Designing an antibody against a helix-turn-helix protein

A lysine on a loop distinguished this site: in the starting model, two antibody aspartates paired with its charge. It belonged to the target, a helix-turn-helix protein from Streptosporangiaceae, possibly represented here by a single domain.

Target sequence: MPPVETVRHNGPSIRAWRRARGLTITALSKQIEITPSYLSKVERESKTSLSLALACRLASHLKVDLEVLLREKPAVQKKVIANGP

Starting antibody Fv: VH: QVQLVESGPGRVKPSQTLSLTCTVSGDSISNSDYSWNWIRQPAGKELEWIGRIDADGDTDYNPSLKSRVTISVDRSKNEFSLTLNSVTAADTAVYFCGRESMRSPLAYWGQGTLVTVSS VL: AIQMTQSPSTLSASVGDRVTITCRASQDIDPMLAWYQQKPGKAPKLLIYDATNLQSGVPTRFSGSGSGTEFTLTISSLQPDDFASYYCQQLYPGYTFGRGTKVEIK

Structure prediction before any mutation:
């Protein structure tokens, strides 16, 4: 059985999109129902993966496609290189 | 109900390595929502955070201890461990393990185990 | 590293008193601060997380306030069970604890 319950996120991209939406760590963490400390770890990549469910909630609240917040796939890699927040 | 129990030798000689294990019951150490912490407290003194490890094996350590500390997980035994190298008398303390979650900080602690560093 | 300055170090109080304990961080950590109670020989007990949120099972006489770099734990009417040591902890990188406040019977 493949372990598909977690994804490798892009912490700097999450931070960049959060700041682009004008959200504090407190505001976003409240929206996605986690502690600010946990979100800080996600953005700093002290935690290098997320559950798929949490990654989807982040993408929803940041109003971006999920793949923009991940380090996987060549298409996501191309976007990360060409675009900043 | 989650329970955390510290275990290891109560005495370690100076310059040797302190090794402790925290056995977790009532919850899985592989749960990605949790981080597993070590904290210590010398007698009559302040709490000092040592470090943490999450289910993926990602670690974060107190900068003052980072050169001497390793925290690891054993998923098959549902345990996580602390290794502290080159101990001195200053490392004598009660050592606690604790669980942090994505929804709250350290709500669950072990009872603590005293480690004495002496010849 | 983020330094936490907790005051006072010792506080003498009577049952019924309003008790206030302060932690100041060397940089903005808002709201990544927790408060713990510790009795001798026991592990710390979480009281407040995210600066203001009361942990489940903690009496409502405990409250947290503050923002930015300065945070306060308040016990509105001290009870006999509240004579203990109290610690703040910042939950930004470093996870630094304050040095503690011992609340003693007057």

All structures and binding outcomes were predictions, with no affinity measurements behind them. Numbering ran sequentially along each chain. Antibody residues carry a heavy-chain or light-chain label; the rest are the target's.

Heavy-chain CDR-H2 lay along the loop bearing that lysine, Lys47, while CDR-H3 reached Glu33, Ile34, Thr35, Tyr38 and Lys41. The light chain covered the helix from Pro36 to Arg44. Each variant was made from the best design so far, the baseline, and replaced it only if predicted to bind better.

1. The first variant changed heavy-chain aspartate 56 to tyrosine and light-chain tyrosine 95 to threonine. The aspartate had formed a salt bridge with Lys47 and a hydrogen bond with Ser49; the CDR-L3 tyrosine had grazed Ser37 and Lys41. Predicted affinity fell. No reliable complex emerged, so the loss of a charge partner for Lys47 was only a possible cause.

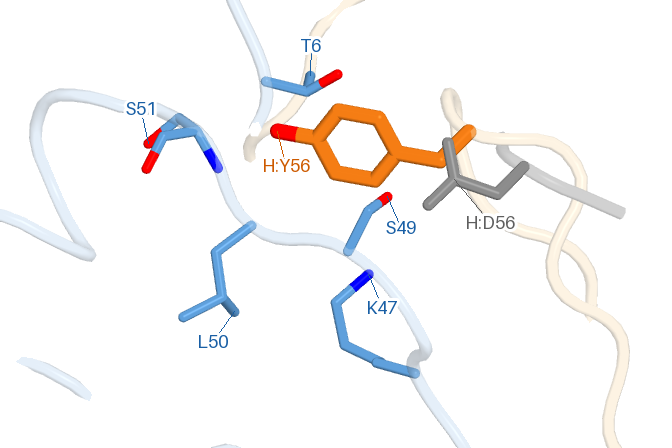
Heavy-chain aspartate 56 (gray) to tyrosine (orange), with target Thr6, Lys47, Ser49, Leu50 and Ser51 in blue. Here and below, any dashes link polar atoms that lie close in one sampled model; the text follows the consensus of the predictions, so the two can differ.

2. Heavy-chain aspartate 58 to tyrosine was paired with heavy-chain arginine 103 to proline. The CDR-H2 aspartate had hydrogen-bonded to Thr48, and the CDR-H3 arginine had held Glu33 by its backbone and its charge. The pair was expected to hurt. The pose was uncertain, but proline cannot supply arginine's interactions and may also have bent the loop.

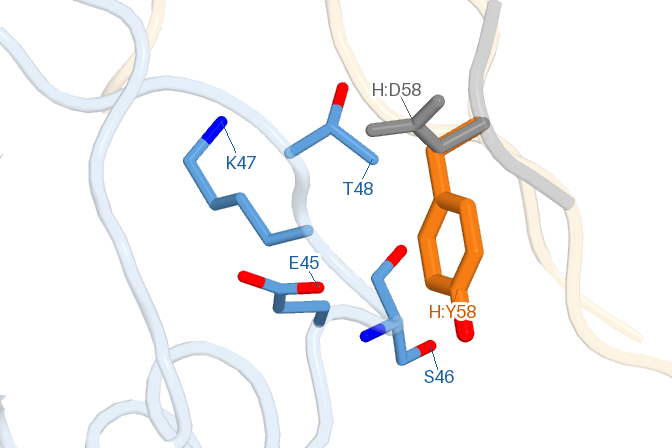
Heavy-chain aspartate 58 to tyrosine, overlaid on the baseline pose near target Ser46, Lys47 and Thr48.

3. Heavy-chain aspartate 58 to asparagine came with light-chain tyrosine 49 to histidine. The aspartate had bonded to the side chain and backbone of Thr48; the framework tyrosine had no lasting target contact. Computed binding went up, and both edits entered the baseline. The asparagine still rested against Thr48 and bonded to its side chain, though not its backbone, while the histidine made no steady contact. These contacts did not explain the gain, and neither edit could be credited alone.

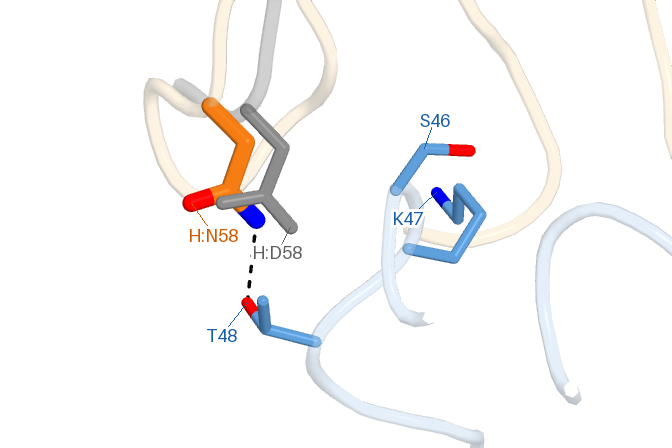
Heavy-chain aspartate 58 to asparagine, beside target Ser46, Lys47 and Thr48.

4. Next came heavy-chain serine 32 to aspartate and light-chain tyrosine 95 to valine. The CDR-H1 serine had hydrogen-bonded through its backbone to Tyr38 and Lys47, and in this baseline the tyrosine had bonded to Lys41. The variant was predicted to bind far worse. It could not be placed reliably; one possibility was that the surface facing heavy-chain position 32 accommodated a charge poorly.

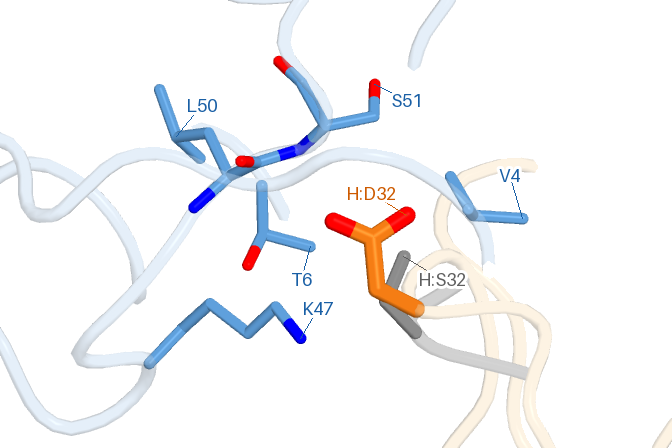
Heavy-chain serine 32 to aspartate, near target Val4, Thr6, Lys47 and Ser51.

5. Three heavy-chain edits were combined: aspartate 33 to glycine, arginine 52 to valine and serine 104 to arginine. The aspartate had brushed Tyr38 and the serine Thr35, while the original arginine had hydrogen-bonded to Ser46 close to the positive Arg44. Predicted affinity fell sharply, and no dependable pose remained. Any relief from charge repulsion was perhaps outweighed by a lost hydrogen bond, a looser CDR-H1 or crowding near Thr35.

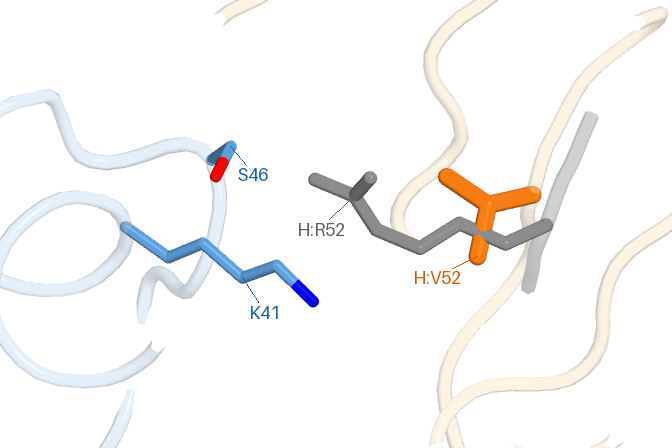
Heavy-chain arginine 52 to valine, with target Lys41 and Ser46.

6. This variant changed heavy-chain serine 35 to tyrosine, heavy-chain arginine 103 to serine and light-chain methionine 32 to threonine. The original serine had no stable contact, the arginine had bonded to the Glu33 backbone, and the CDR-L1 methionine had lain across Ile25, Pro36, Ser37 and Ser40. The set was computed to be unfavorable. Its contacts were unresolved, though a short, branched threonine probably could not cover the same surface as methionine.

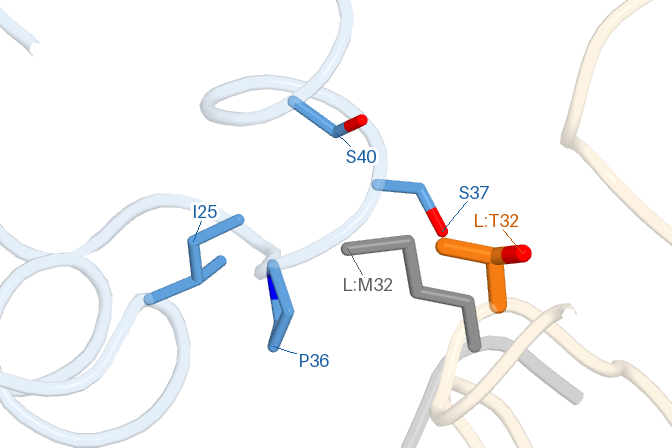
Light-chain methionine 32 to threonine, facing target Ile25, Pro36, Ser37 and Ser40.

7. The heavy-chain edits here were serine 32 to asparagine, aspartate 33 to glycine and aspartate 56 to lysine. The old residues had, respectively, made backbone hydrogen bonds to Tyr38 and Lys47, skimmed Tyr38, and bonded to Ser49. Computed binding went down steeply. The model gave no trustworthy arrangement, but removing two negative charges and adding a positive one plausibly suited this basic site poorly.

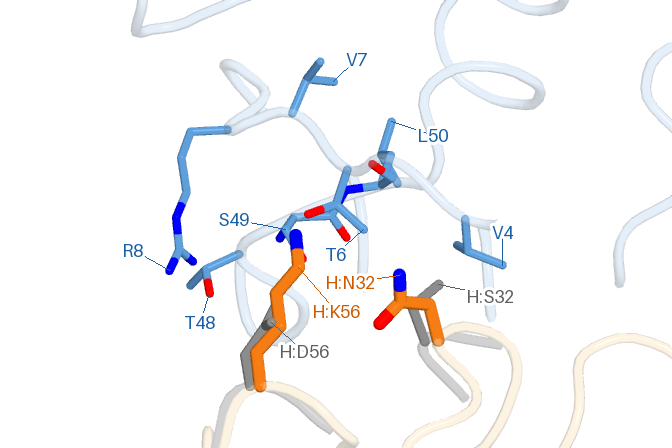
Heavy-chain serine 32 to asparagine and aspartate 56 to lysine, overlaid on the baseline pose near target Thr6, Arg8, Thr48 and Ser49.

8. Heavy-chain tyrosine 34 to isoleucine accompanied heavy-chain aspartate 54 to asparagine. The tyrosine had no persistent target contact, whereas the aspartate had formed a salt bridge with Lys47. Together the edits were expected to hurt. The new geometry was unsettled. Asparagine keeps aspartate's shape without its charge, which made the missing salt bridge a reasonable suspect.

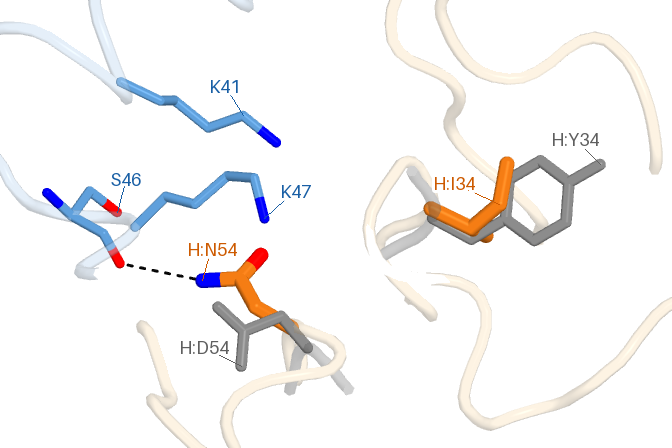
Heavy-chain aspartate 54 to asparagine and tyrosine 34 to isoleucine, with target Lys41, Ser46 and Lys47.

9. The edits were heavy-chain tyrosine 34 to phenylalanine, heavy-chain arginine 52 to tyrosine and light-chain leucine 91 to tryptophan. The first position had lacked a steady partner, the arginine had bonded to Ser46 near Arg44, and the CDR-L3 leucine's backbone had bonded to Ser37. Predicted affinity fell. Without a credible pose, crowding by the added aromatic rings remained a conjecture.

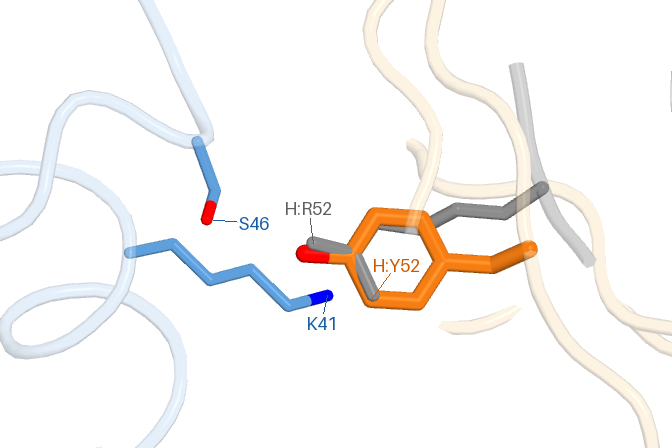
Heavy-chain arginine 52 to tyrosine, near target Lys41 and Ser46.

10. Heavy-chain serine 104 to tyrosine was tried with light-chain histidine 49 to leucine. The serine had only grazed Thr35, and the histidine had no regular contact. The combination was computed to be strongly unfavorable, and its placement was uncertain. Such sparse contacts did not explain the loss, although tyrosine may have needed more room than CDR-H3 offered.

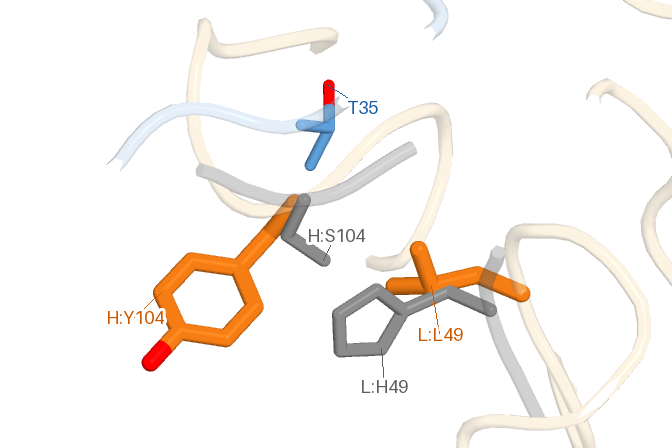
Heavy-chain serine 104 to tyrosine and light-chain histidine 49 to leucine, with target Thr35.

11. This variant carried heavy-chain arginine 52 to lysine, heavy-chain aspartate 54 to glycine and light-chain leucine 91 to isoleucine. The arginine had bonded to Ser46, the aspartate had paired with Lys47, and the leucine's backbone had bonded to Ser37. It was predicted to bind much worse. No clear complex formed in the model. Glycine removed a partner for Lys47, a likely cost, but the two conservative edits could also have contributed.

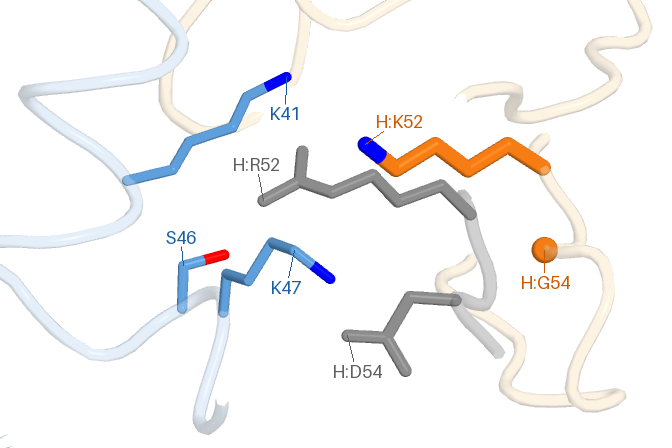
Heavy-chain arginine 52 to lysine and aspartate 54 to glycine, beside target Lys41, Ser46 and Lys47.

12. Heavy-chain serine 32 to valine was tested alone. The serine had engaged Tyr38 and Lys47 through backbone hydrogen bonds. Predicted affinity rose sharply, and this variant became the baseline. Valine kept those bonds and settled against Thr6, Ser49 and Ser51, while heavy-chain Asp56 gained a hydrogen bond to Thr48. Because the old bonds used the backbone, the side chain was apparently free to change, and a compact nonpolar group probably filled space that serine had left open.

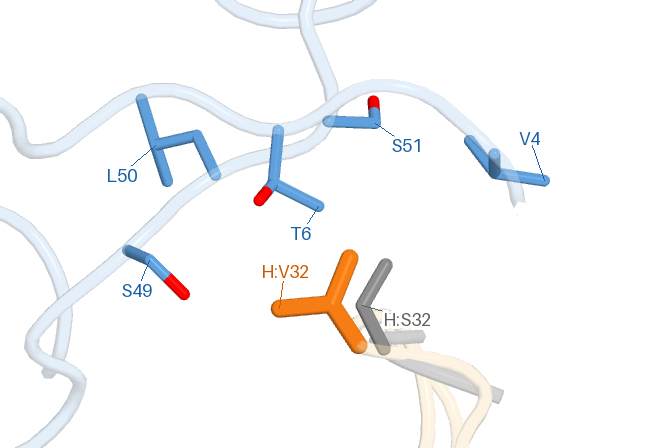
Heavy-chain serine 32 to valine, among target Val4, Thr6, Ser49, Leu50 and Ser51.

13. Three heavy-chain edits followed: valine 32 to alanine, tyrosine 34 to glycine and aspartate 56 to asparagine. The valine had nestled against Thr6, Ser49 and Ser51, the tyrosine had brushed Lys47, and the aspartate had bonded to Thr48 and Ser49. Computed binding went down by a wide margin. Alanine lost Thr6 and the backbone bond to Tyr38, glycine's backbone bonded to Lys47, and asparagine bonded to the Thr48 backbone while touching Ser49. Heavy-chain Asp54 traded its Lys47 salt bridge for hydrogen bonds to Thr48 and Ser49, and heavy-chain Asn58 lost its bond to Thr48. The new hydrogen bonds seemingly could not repay the lost packing and charge pairing.

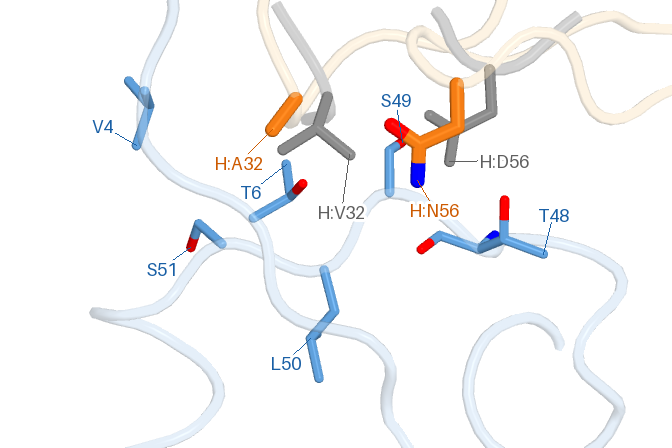
Heavy-chain valine 32 to alanine and aspartate 56 to asparagine, with target Thr6, Thr48, Ser49 and Ser51.

14. Heavy-chain arginine 103 to histidine was the sole edit. The arginine had hydrogen-bonded to the Glu33 backbone while lying near the positive Arg57. The edit was expected to hurt. Histidine kept the bond and avoided the like-charge encounter, so these contacts did not explain the decline. Arginine's reach and charge may have suited Glu33, with which it had formed a salt bridge in the starting model.

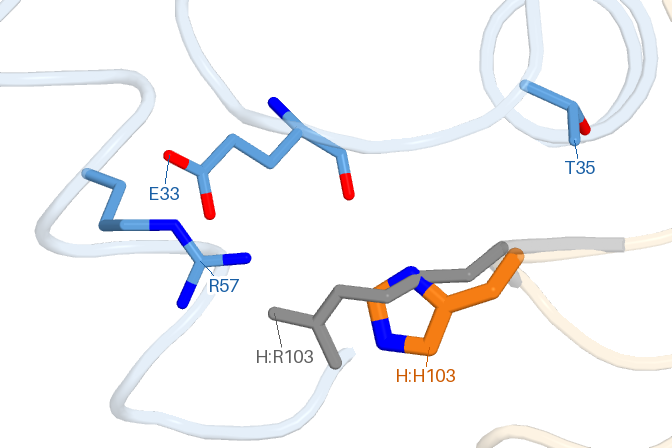
Heavy-chain arginine 103 to histidine, near target Glu33, Thr35 and Arg57.

15. Heavy-chain aspartate 56 to leucine joined heavy-chain arginine 103 to phenylalanine. The aspartate had bonded to Thr48 and Ser49, and the arginine to the Glu33 backbone. Predicted affinity fell a long way. The binding mode was unclear, but neither new side chain can make those hydrogen bonds, which probably left polar target groups unsatisfied.

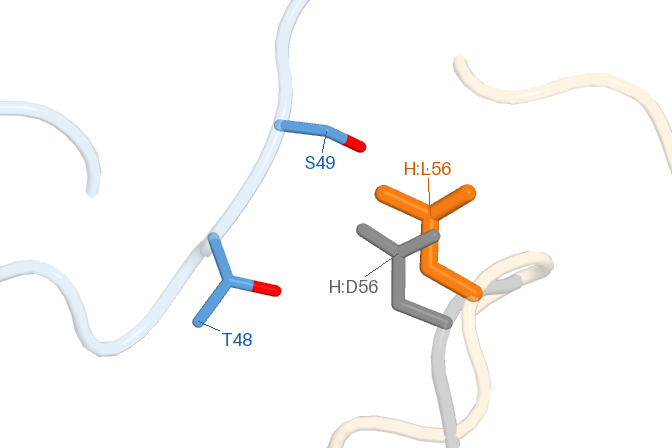
Heavy-chain aspartate 56 to leucine, overlaid on the baseline pose beside target Thr48 and Ser49.

16. Two light-chain edits were paired: aspartate 50 to leucine and leucine 91 to isoleucine. The CDR-L2 aspartate had rested against Thr35 and Pro36, and the original leucine's backbone had bonded to Ser37. The pair was computed to be highly unfavorable, with no convincing pose. A negative charge may have suited the start of the target helix, or isoleucine's branching may have disturbed the backbone bond.

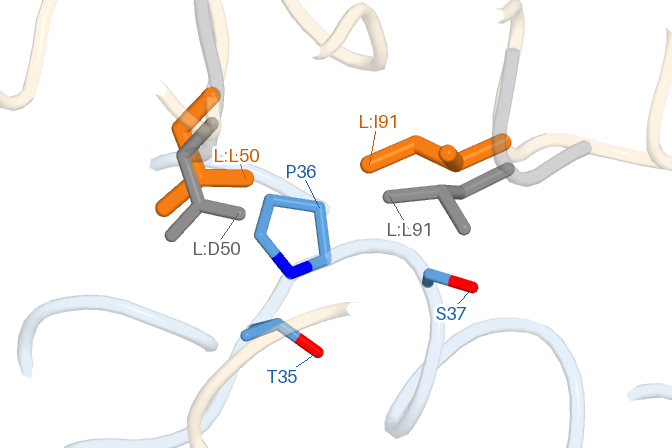
Light-chain aspartate 50 to leucine and leucine 91 to isoleucine, with target Thr35, Pro36 and Ser37.

17. This variant combined heavy-chain tyrosine 34 to leucine, light-chain proline 93 to arginine and light-chain tyrosine 95 to glycine. The old residues had, respectively, grazed Lys47, leaned on Arg44 and hydrogen-bonded to Lys41. It was predicted to bind better, and all three edits were kept. Leucine still grazed Lys47, arginine lay against Arg44 despite their like charges, and glycine had no steady contact. Heavy-chain Arg52 also lost its packing against Lys41, as did light-chain Pro31 against Pro36. The contacts offered no explanation for the gain, which belonged to the edits as a set.

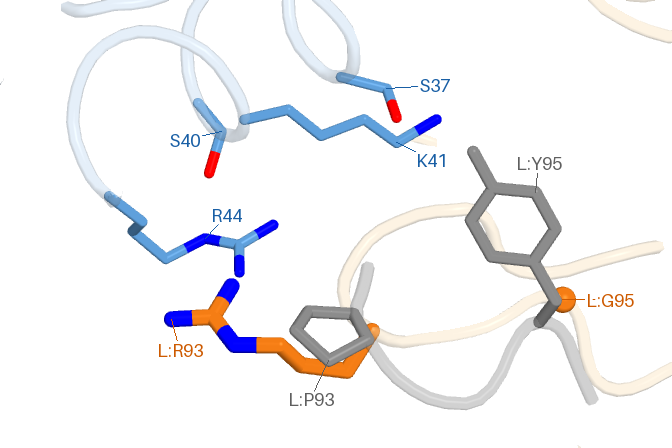
Light-chain proline 93 to arginine and tyrosine 95 to glycine, facing target Ser37, Ser40, Lys41 and Arg44.

Variant 17 was the best overall, with a confidently modelled interface and predicted binding far better than at the start. It carried heavy-chain Val32, Leu34 and Asn58, and light-chain His49, Arg93 and Gly95.

Final antibody Fv: VH: QVQLVESGPGRVKPSQTLSLTCTVSGDSISNVDLSWNWIRQPAGKELEWIGRIDADGNTDYNPSLKSRVTISVDRSKNEFSLTLNSVTAADTAVYFCGRESMRSPLAYWGQGTLVTVSS VL: AIQMTQSPSTLSASVGDRVTITCRASQDIDPMLAWYQQKPGKAPKLLIHDATNLQSGVPTRFSGSGSGTEFTLTISSLQPDDFASYYCQQLYRGGTFGRGTKVEIK

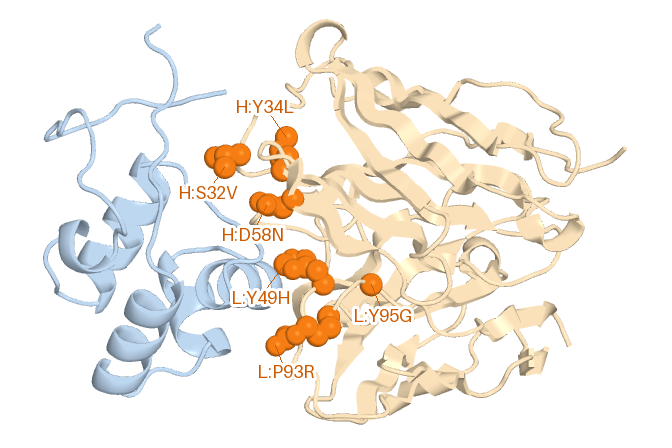
The whole final complex, with the target pale blue, the antibody pale orange and side chains that differ from the start as orange spheres.

Against this target, the predictions most clearly favored a compact nonpolar side chain at heavy-chain position 32, where valine met Thr6, Ser49 and Ser51. Along the neighbouring loop they favored short acidic or polar partners: heavy-chain Asp54 for Lys47, heavy-chain Asp56 for Thr48 and Ser49, and heavy-chain Asn58 for Thr48. Opposite Glu33 they preferred heavy-chain Arg103 to histidine, despite nearby Arg57.

The modelled interface also rested on heavy-chain Glu100 pairing with Lys41 and heavy-chain Met102 covering Ile34 and Tyr38, though neither was varied. Light-chain Met32, Asp50 and Leu91 held the stretch from Thr35 to Ser37.

The predictions disfavored variants that removed the acid at heavy-chain position 54 or 56, replaced heavy-chain Arg52, enlarged heavy-chain Ser104 or altered those three light-chain residues. These cautions came from combined edits, so they were less certain than the preferences for heavy-chain Val32 and Arg103.